# Side-chain swaps in an antibody Fv against a Peptostreptococcus enzyme

The target was the bifunctional precorrin-2 dehydrogenase/sirohydrochlorin ferrochelatase of Peptostreptococcus porci, possibly just one domain of it.

Target sequence: MFFPMMIDIEQMKVLIVGGGKIAYRKYNNVAMYANNITIVAKSFNESFLKEEFLKDNTDVKLLEKGFELSDLDGYDMVYAATDDRALNMAISEHCHSKKILVNSVDNHENSSFINMG

Starting Fv, numbered sequentially along each chain: VH: QVQLVQSGAEVKKPGASVKVSCKASGYTFTSSGIGWFRQAPGQGLEWIGDINIRKGRINYNEIFKGKATMTADTSTNTAYMELSSLRSEDTAVYYCSRRATFYTYLYWGQGTLVTVSS VL: DIQMTQRPDSLSASVGDRVTMSCKSSQSLNPGVIGENRPTWYQQKPGQPPKLLIYWGSFRFSGVPDRFSGSGSGTDFTFTISSLQPEDIATYYCQNAKDGIVTFGQGTKVEIK

Predicted starting complex, target first:
Amino acid sequence: MFFPMMIDIEQMKVLIVGGGKIAYRKYNNVAMYANNITIVAKSFNESFLKEEFLKDNTDVKLLEKGFELSDLDGYDMVYAATDDRALNMAISEHCHSKKILVNSVDNHENSSFINMG
Amino acid sequence: QVQLVQSGAEVKKPGASVKVSCKASGYTFTSSGIGWFRQAPGQGLEWIGDINIRKGRINYNEIFKGKATMTADTSTNTAYMELSSLRSEDTAVYYCSRRATFYTYLYWGQGTLVTVSS
Amino acid sequence: DIQMTQRPDSLSASVGDRVTMSCKSSQSLNPGVIGENRPTWYQQKPGQPPKLLIYWGSFRFSGVPDRFSGSGSGTDFTFTISSLQPEDIATYYCQNAKDGIVTFGQGTKVEIK
């Protein structure tokens, strides 16, 4: 059962898994609130490489690599935003087992939090 | 138009300090960092450090730690770099630049010549 | 700290020539970290500040002519001017970062014969 609350994520370590349009939207939703955002993907949509992104997003870290579940360790909050449903499920299961906050955009049953709006 | 306008040339004696200003316009000052660089006559570019304007976080090149001090004033959209205990080897053109993500320096100030001589 | 070594230190070429220069890192870059795995290239004309040309190894910044390009991977990177123009007389710098420490190459000076 989801409980509505306002949480200060300014100092939280946020990880977004995925480099597509979904990941881009999730980044934009969280970027004004969190100071420590990392995005990991095998490749990044050109939206991440446009000058508009480059100019206004100086603190984000982009990791271009194959994703491993151990990449989740040490983060407070994770967005499972890949186009691979099985991977998003594996991410959610790992986060639940480690008590890491997780949002899976394609399935709120796998999420420990959702964003209002 | 993004612009970074630096303070004018300075002539200093050894042991003095200098504070170079960098006034930003044409973008949201807190949305980007500021990097500082120097270039001695006939030499290449040397990174001094970066300041995150919104958070105040600063990364110095180790060789400038304790010698350079970077600050910013968001009410005037101005970044500053102060260099202390000046020596003749500090004679250089000093640049500020708008720091973007990916360690990319998008737009540069016109440069400030600091000459240190006795 | 990583060192970026550019070659040659200087070159002379005729207008219209293809010009190529290299940038080599002293250590492996951080292959998974954007901004630390591929260099950025700057042009500096005499008496002027540096101007961004190429970021993240191969992306042209806004307003940069198509004749400028960058390529390479690992530790070996190349910058190319496909058809040298008179206004391209400048020193060209590669720049990278490793673990948040920013380093420039020593530059390659380009002159017209």

All structures and binding effects here were computed, not measured.

## Heavy T104I + light R60S

Heavy Thr104, in CDR-H3, rested against target Leu54, while light Arg60 had no stable partner. The mutant was predicted to bind about as strongly as the starting parent sequence, which was kept. Isoleucine preserved the Leu54 contact and serine only grazed target Glu51, so the extra hydrophobic bulk brought no evident benefit.

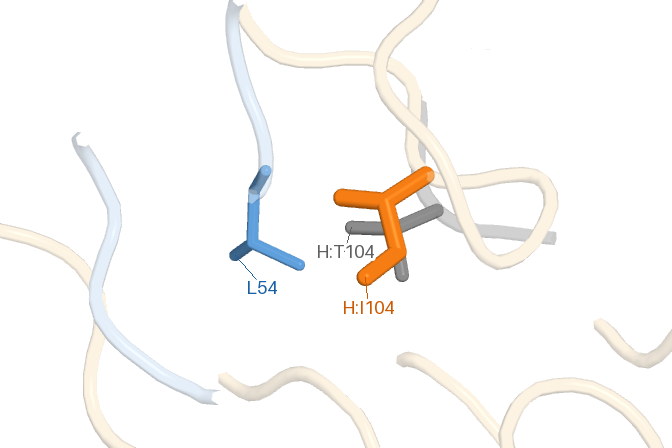
Heavy T104I beside target Leu54, with the old side chain gray, the new one orange and target residues blue. Only one of the repeated predictions is pictured each time, with dashes for its possible hydrogen bonds; the discussion ignores those that don't recur across predictions.

## Heavy K55N + light F59R

Heavy Lys55 lay against target Asn35, and light Phe59, in CDR-L2, brushed target Leu49. Predicted affinity came out ahead, and this mutant became the parent sequence. The new asparagine hydrogen-bonded to Asn35. The arginine formed a salt bridge with target Glu46, packed against Leu49 and bonded to its backbone. These gains probably outweighed several polar contacts lost from CDR-H3.

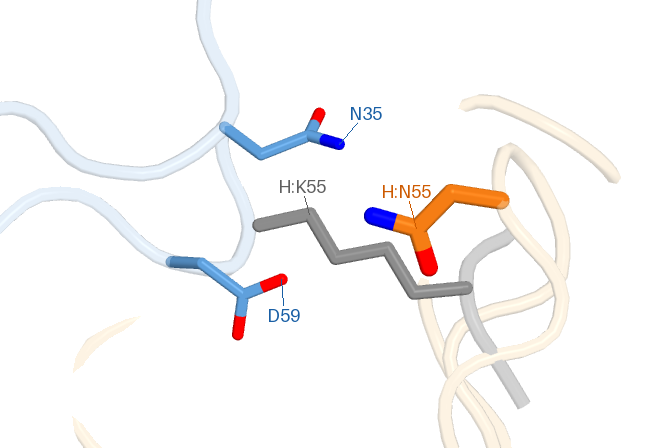
Heavy K55N with target Asn35 and Asp59.

## Heavy S31T + N52L

Heavy Ser31 skimmed target residues 55 to 58, and heavy Asn52 hydrogen-bonded to target Asp59. The models put the mutant roughly on par with the parent sequence, which stayed. Leucine could not make that bond, but heavy Arg54 and Asn55 engaged Asp59, perhaps compensating.

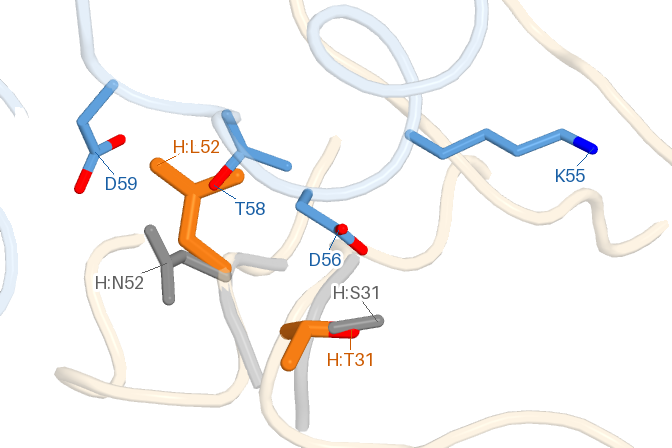
Heavy S31T + N52L near target Lys55, Asp56, Thr58 and Asp59.

## Heavy G33A + R54K + A100G

Heavy Gly33 sat lightly against target Thr58, heavy Arg54 bonded to target Asn35, and heavy Ala100 leaned on target Leu54. Together the swaps produced tighter predicted binding and were carried forward. All three new residues made only glancing contacts, although heavy Thr101 regained a bond to the target Asn57 backbone. Glycine may have let CDR-H3 settle, but the contacts explained little.

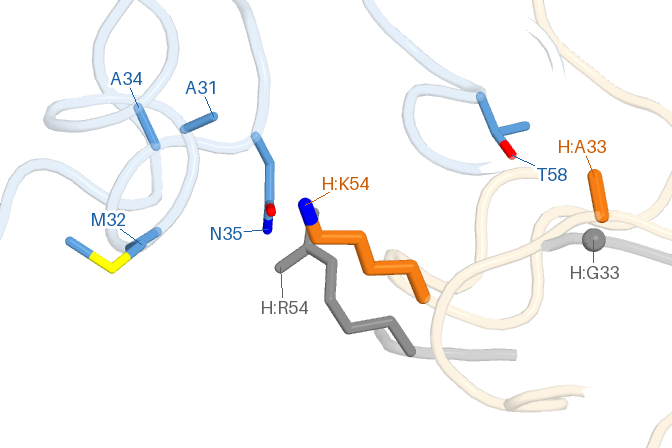
Heavy R54K + G33A with target Ala31, Met32, Ala34, Asn35 and Thr58.

## Light G32S + Y55D + S62N

Light Gly32 paired backbones with target Glu64. Light Tyr55, a framework residue, covered target Leu54 and bonded to the target Leu49 backbone, while light Ser62 hydrogen-bonded to target Glu51. The modelled hold was far looser, and the mutant was dropped. Ser32 kept the pairing, but Asp55 and Asn62 lost their partners and the pose shifted. Replacing an aromatic ring with a charge beside a leucine was a plausible cause.

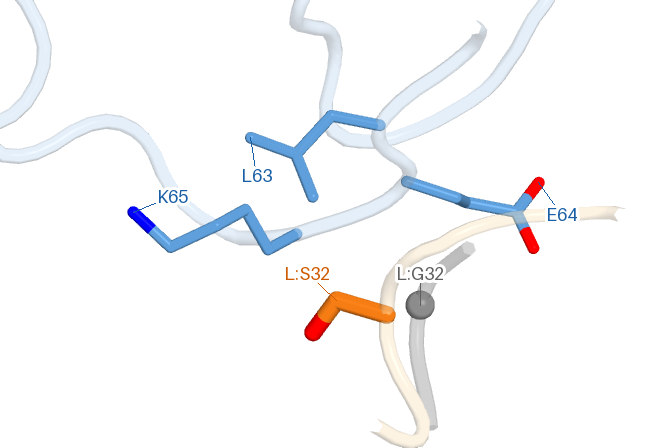
Light G32S beside target Leu63, Glu64 and Lys65.

## Heavy N52R + N55S + R99Q

Heavy Asn52 and Arg99 both engaged target Asp59, by a hydrogen bond and a salt bridge respectively, and heavy Asn55 touched target Asn35. The swaps brought a predicted loss in binding, so the parent sequence stood. Arg52 formed its own bridge to Asp59, but Ser55 and Gln99 found nothing to hold. Relocating the bridge apparently did not cover those losses.

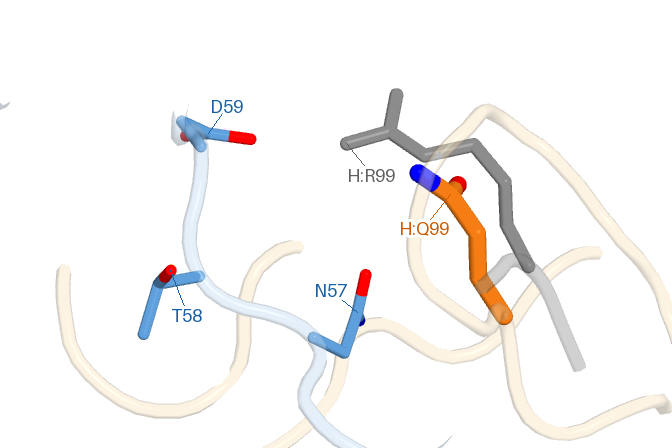
Heavy R99Q near target Asn57, Thr58 and Asp59.

## Heavy N55D + light S62I

Heavy Asn55 rested on target Asn35, and light Ser62 bonded to target Glu51 through both backbone and side chain. This mutant was predicted to bind more weakly and was set aside. Aspartate hardly reached Asn35, and isoleucine merely lay against Glu51. Trading hydrogen bonds for a nonpolar group beside a carboxylate probably hurt.

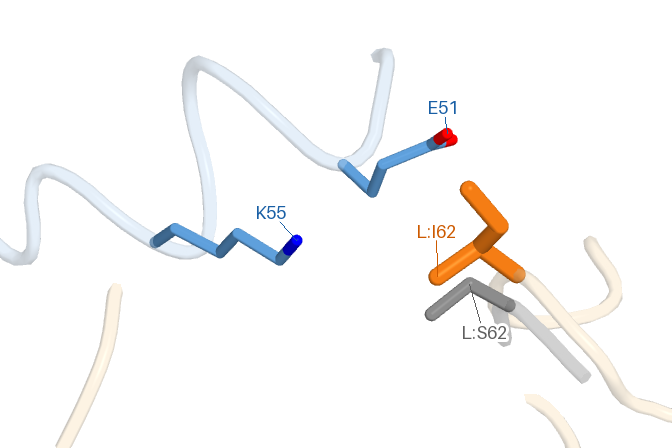
Light S62I with target Glu51 and Lys55.

## Heavy R57K + T101A + light G32Y

Heavy Arg57 grazed target Asn35. Heavy Thr101 packed against target Phe53, Leu54 and Asn57 and bonded to their backbones, and light Gly32 paired with target Glu64. Computed affinity came out ahead, making this the new parent sequence. Lys57 had no lasting contact, and Ala101 kept only its packing and backbone bond with Leu54. Tyr32 retained the pairing and added contact with target Lys65. A ring along the lysine's aliphatic stem may have helped, though no swap was tested alone.

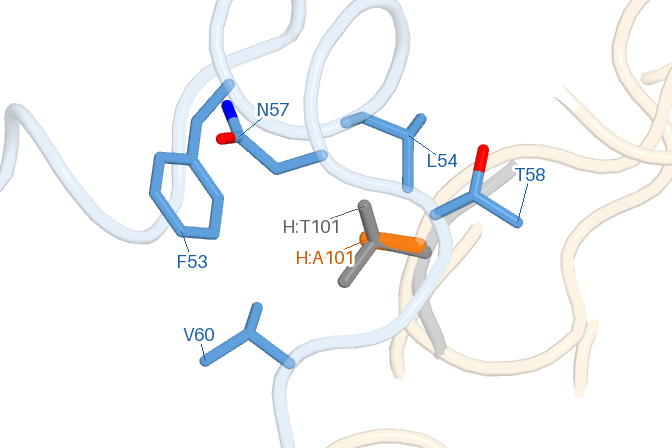
Heavy T101A amid target Phe53, Leu54, Asn57, Thr58 and Val60.

## Heavy A101F + light Y55M + R59G

Heavy Ala101 and light Tyr55 both held target Leu54, with the tyrosine also bonding to the target backbone at Leu49 and Glu51. Light Arg59 bridged to target Glu46. The mutant was judged likely to bind far more loosely and was discarded. Phe101 reached target Val60 and Leu62, but heavy Phe102 lost its packing on Phe53, Leu54 and Leu62, suggesting that the rings competed for space. Met55 kept Leu54 without the hydrogen bonds, and Gly59 gave up the salt bridge.

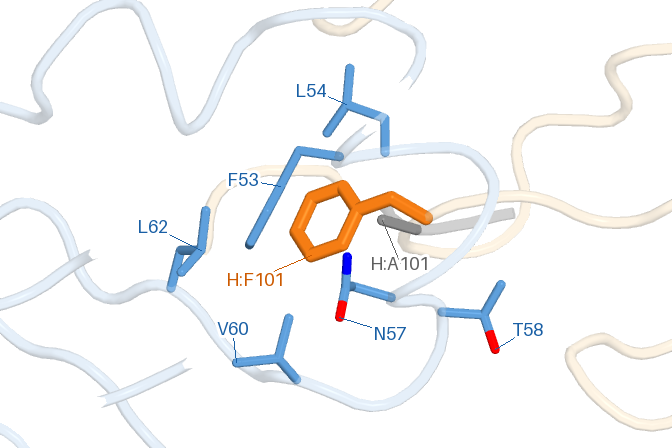
Heavy A101F among target Phe53, Leu54, Asn57, Thr58, Val60 and Leu62.

## Heavy N52K + R99T + F102Y

Heavy Asn52 bonded to target Asp59, the heavy Arg99 backbone bonded to target Thr58, and heavy Phe102 nestled among target Phe53, Leu54 and Leu62. The combination gave looser predicted binding and was not kept. Lys52 bridged to Asp59, but Thr99 only brushed Thr58 and Tyr102 retained just Leu62. The added hydroxyl may have suited that hydrophobic patch poorly.

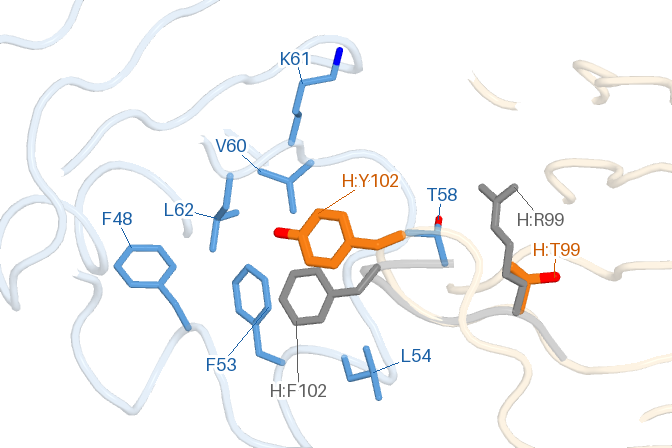
Heavy F102Y + R99T with target Phe48, Phe53, Leu54, Thr58 and residues 60 to 62.

## Heavy A101V + L106Q + light Y55V

Heavy Ala101, heavy Leu106 and light Tyr55 all packed around target Leu54, and Leu106 also touched target Lys55. The predicted hold was much looser, and the parent sequence remained. Gln106 and Val55 disengaged, the pose moved, and Val101 touched target Glu51 and Leu54 without its backbone bond. Stripping two nonpolar contacts from Leu54 at once probably unseated the Fv.

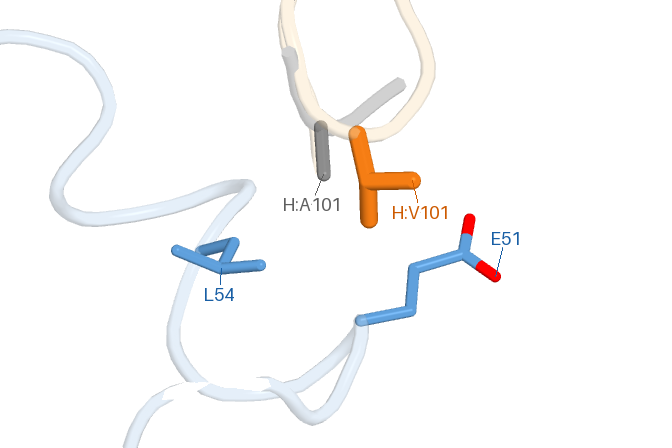
Heavy A101V near target Glu51 and Leu54, with the old binder overlaid on the new pose.

## Heavy F102L + light N37V + Y55I

Heavy Phe102 filled the target's Phe53, Leu54 and Leu62 patch, light Asn37 grazed target Glu64, and light Tyr55 combined Leu54 packing with bonds to the target backbone. The swaps caused a computed loss in binding and were dropped. Leu102 reached only Leu62, Val37 had no steady partner, and Ile55 touched Leu49 and Leu54 without hydrogen bonding. Aliphatic side chains seemed unable to stand in for the rings.

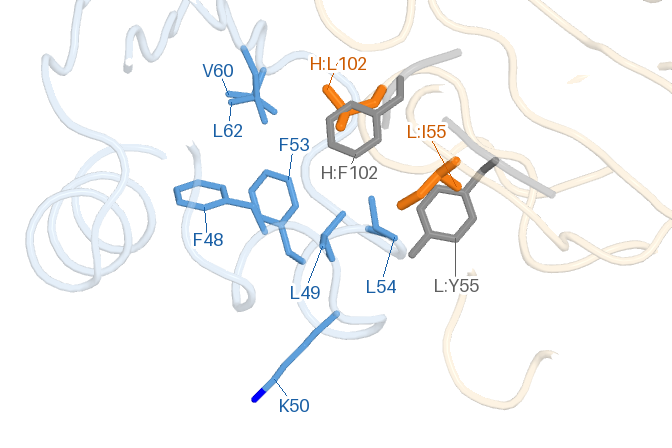
Heavy F102L + light Y55I with target residues 48 to 50, Phe53, Leu54, Val60 and Leu62.

## Heavy R98G + A101V + light Y32W

Heavy Arg98 lay along target Lys55 and bonded to its backbone, heavy Ala101 held target Leu54, and light Tyr32 met target Glu64 and Lys65. This mutant was expected to bind more weakly and was not retained. Trp32 reproduced the tyrosine's contacts and Val101 gained several, but heavy Phe102 lost target Phe53. Gly98 let go of Lys55, and heavy Tyr107 lost its bond there, which likely outweighed the new packing.

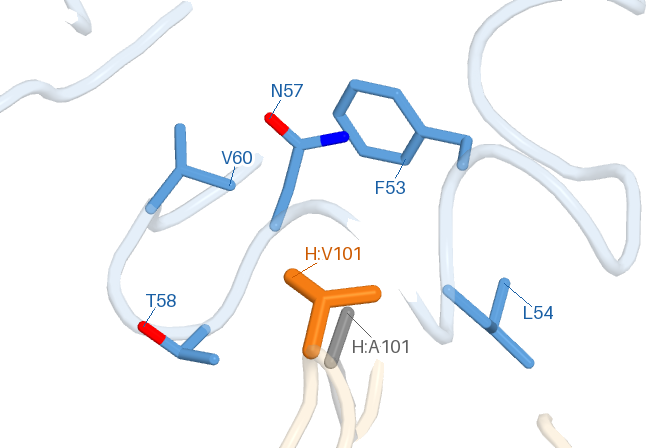
Heavy A101V with target Phe53, Leu54, Asn57, Thr58 and Val60.

## Heavy S32I + Y107P + light V33F

Heavy Ser32 skimmed target Thr58, heavy Tyr107 packed on and bonded to target Lys55, and light Val33 touched target Leu63. Predicted affinity came out about even, leaving the parent sequence in place. Ile32 and Pro107 made no stable contacts, and heavy Leu106 slipped off the target. Phe33 added target Lys61, which, with small CDR-H3 gains, may have balanced the losses.

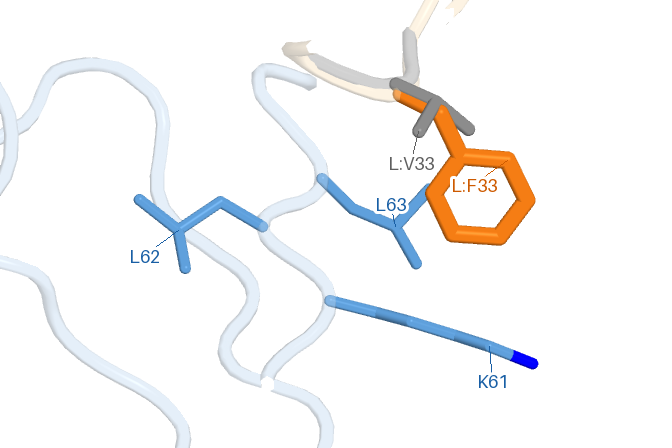
Light V33F beside target Lys61, Leu62 and Leu63.

## The resulting design

The best design carried heavy G33A + R54K + K55N + R57K + A100G + T101A and light G32Y + F59R. It was predicted to bind far better than the starting Fv, with a confidently modelled interface.

Final sequence: VH: QVQLVQSGAEVKKPGASVKVSCKASGYTFTSSAIGWFRQAPGQGLEWIGDINIKNGKINYNEIFKGKATMTADTSTNTAYMELSSLRSEDTAVYYCSRRGAFYTYLYWGQGTLVTVSS VL: DIQMTQRPDSLSASVGDRVTMSCKSSQSLNPYVIGENRPTWYQQKPGQPPKLLIYWGSRRFSGVPDRFSGSGSGTDFTFTISSLQPEDIATYYCQNAKDGIVTFGQGTKVEIK

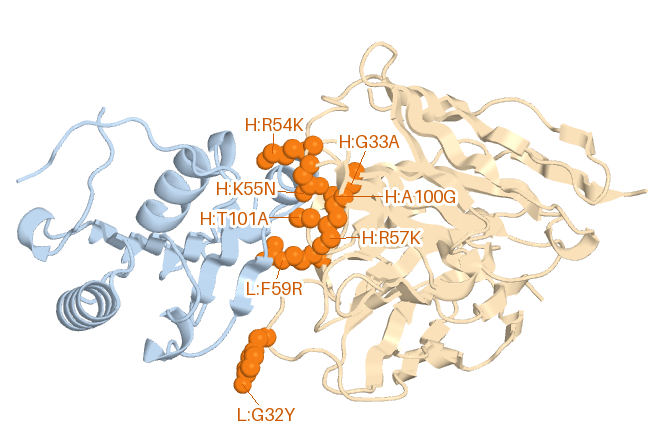
The final complex, with the target pale blue, the binder pale orange and side chains that differ from the start as orange spheres.

## What the predictions favor

Since swaps always came in groups, these preferences are inferences. The interface centered on target Leu54 and the hydrophobic residues around it. The predictions favored phenylalanine at heavy 102, a small residue beside it at heavy 101, and tyrosine at light 55 for both packing and hydrogen bonds. Every mutant that replaced either ring fared worse.

Around that core, they favored heavy Arg98 on target Lys55, light Arg59 near target Glu46, a small polar light Ser62 at target Glu51, and heavy Asn55 near target Asn35. Light Tyr32 and Ile34 paired backbones with the target strand at Glu64 and Leu62 and added packing.

The changes to avoid were extra bulk at heavy 101, polar replacements for the side chains covering Leu54, and trading heavy Arg99 for a positive charge at heavy 52. Added contacts did not appear to pay when they came at the expense of the aromatic core.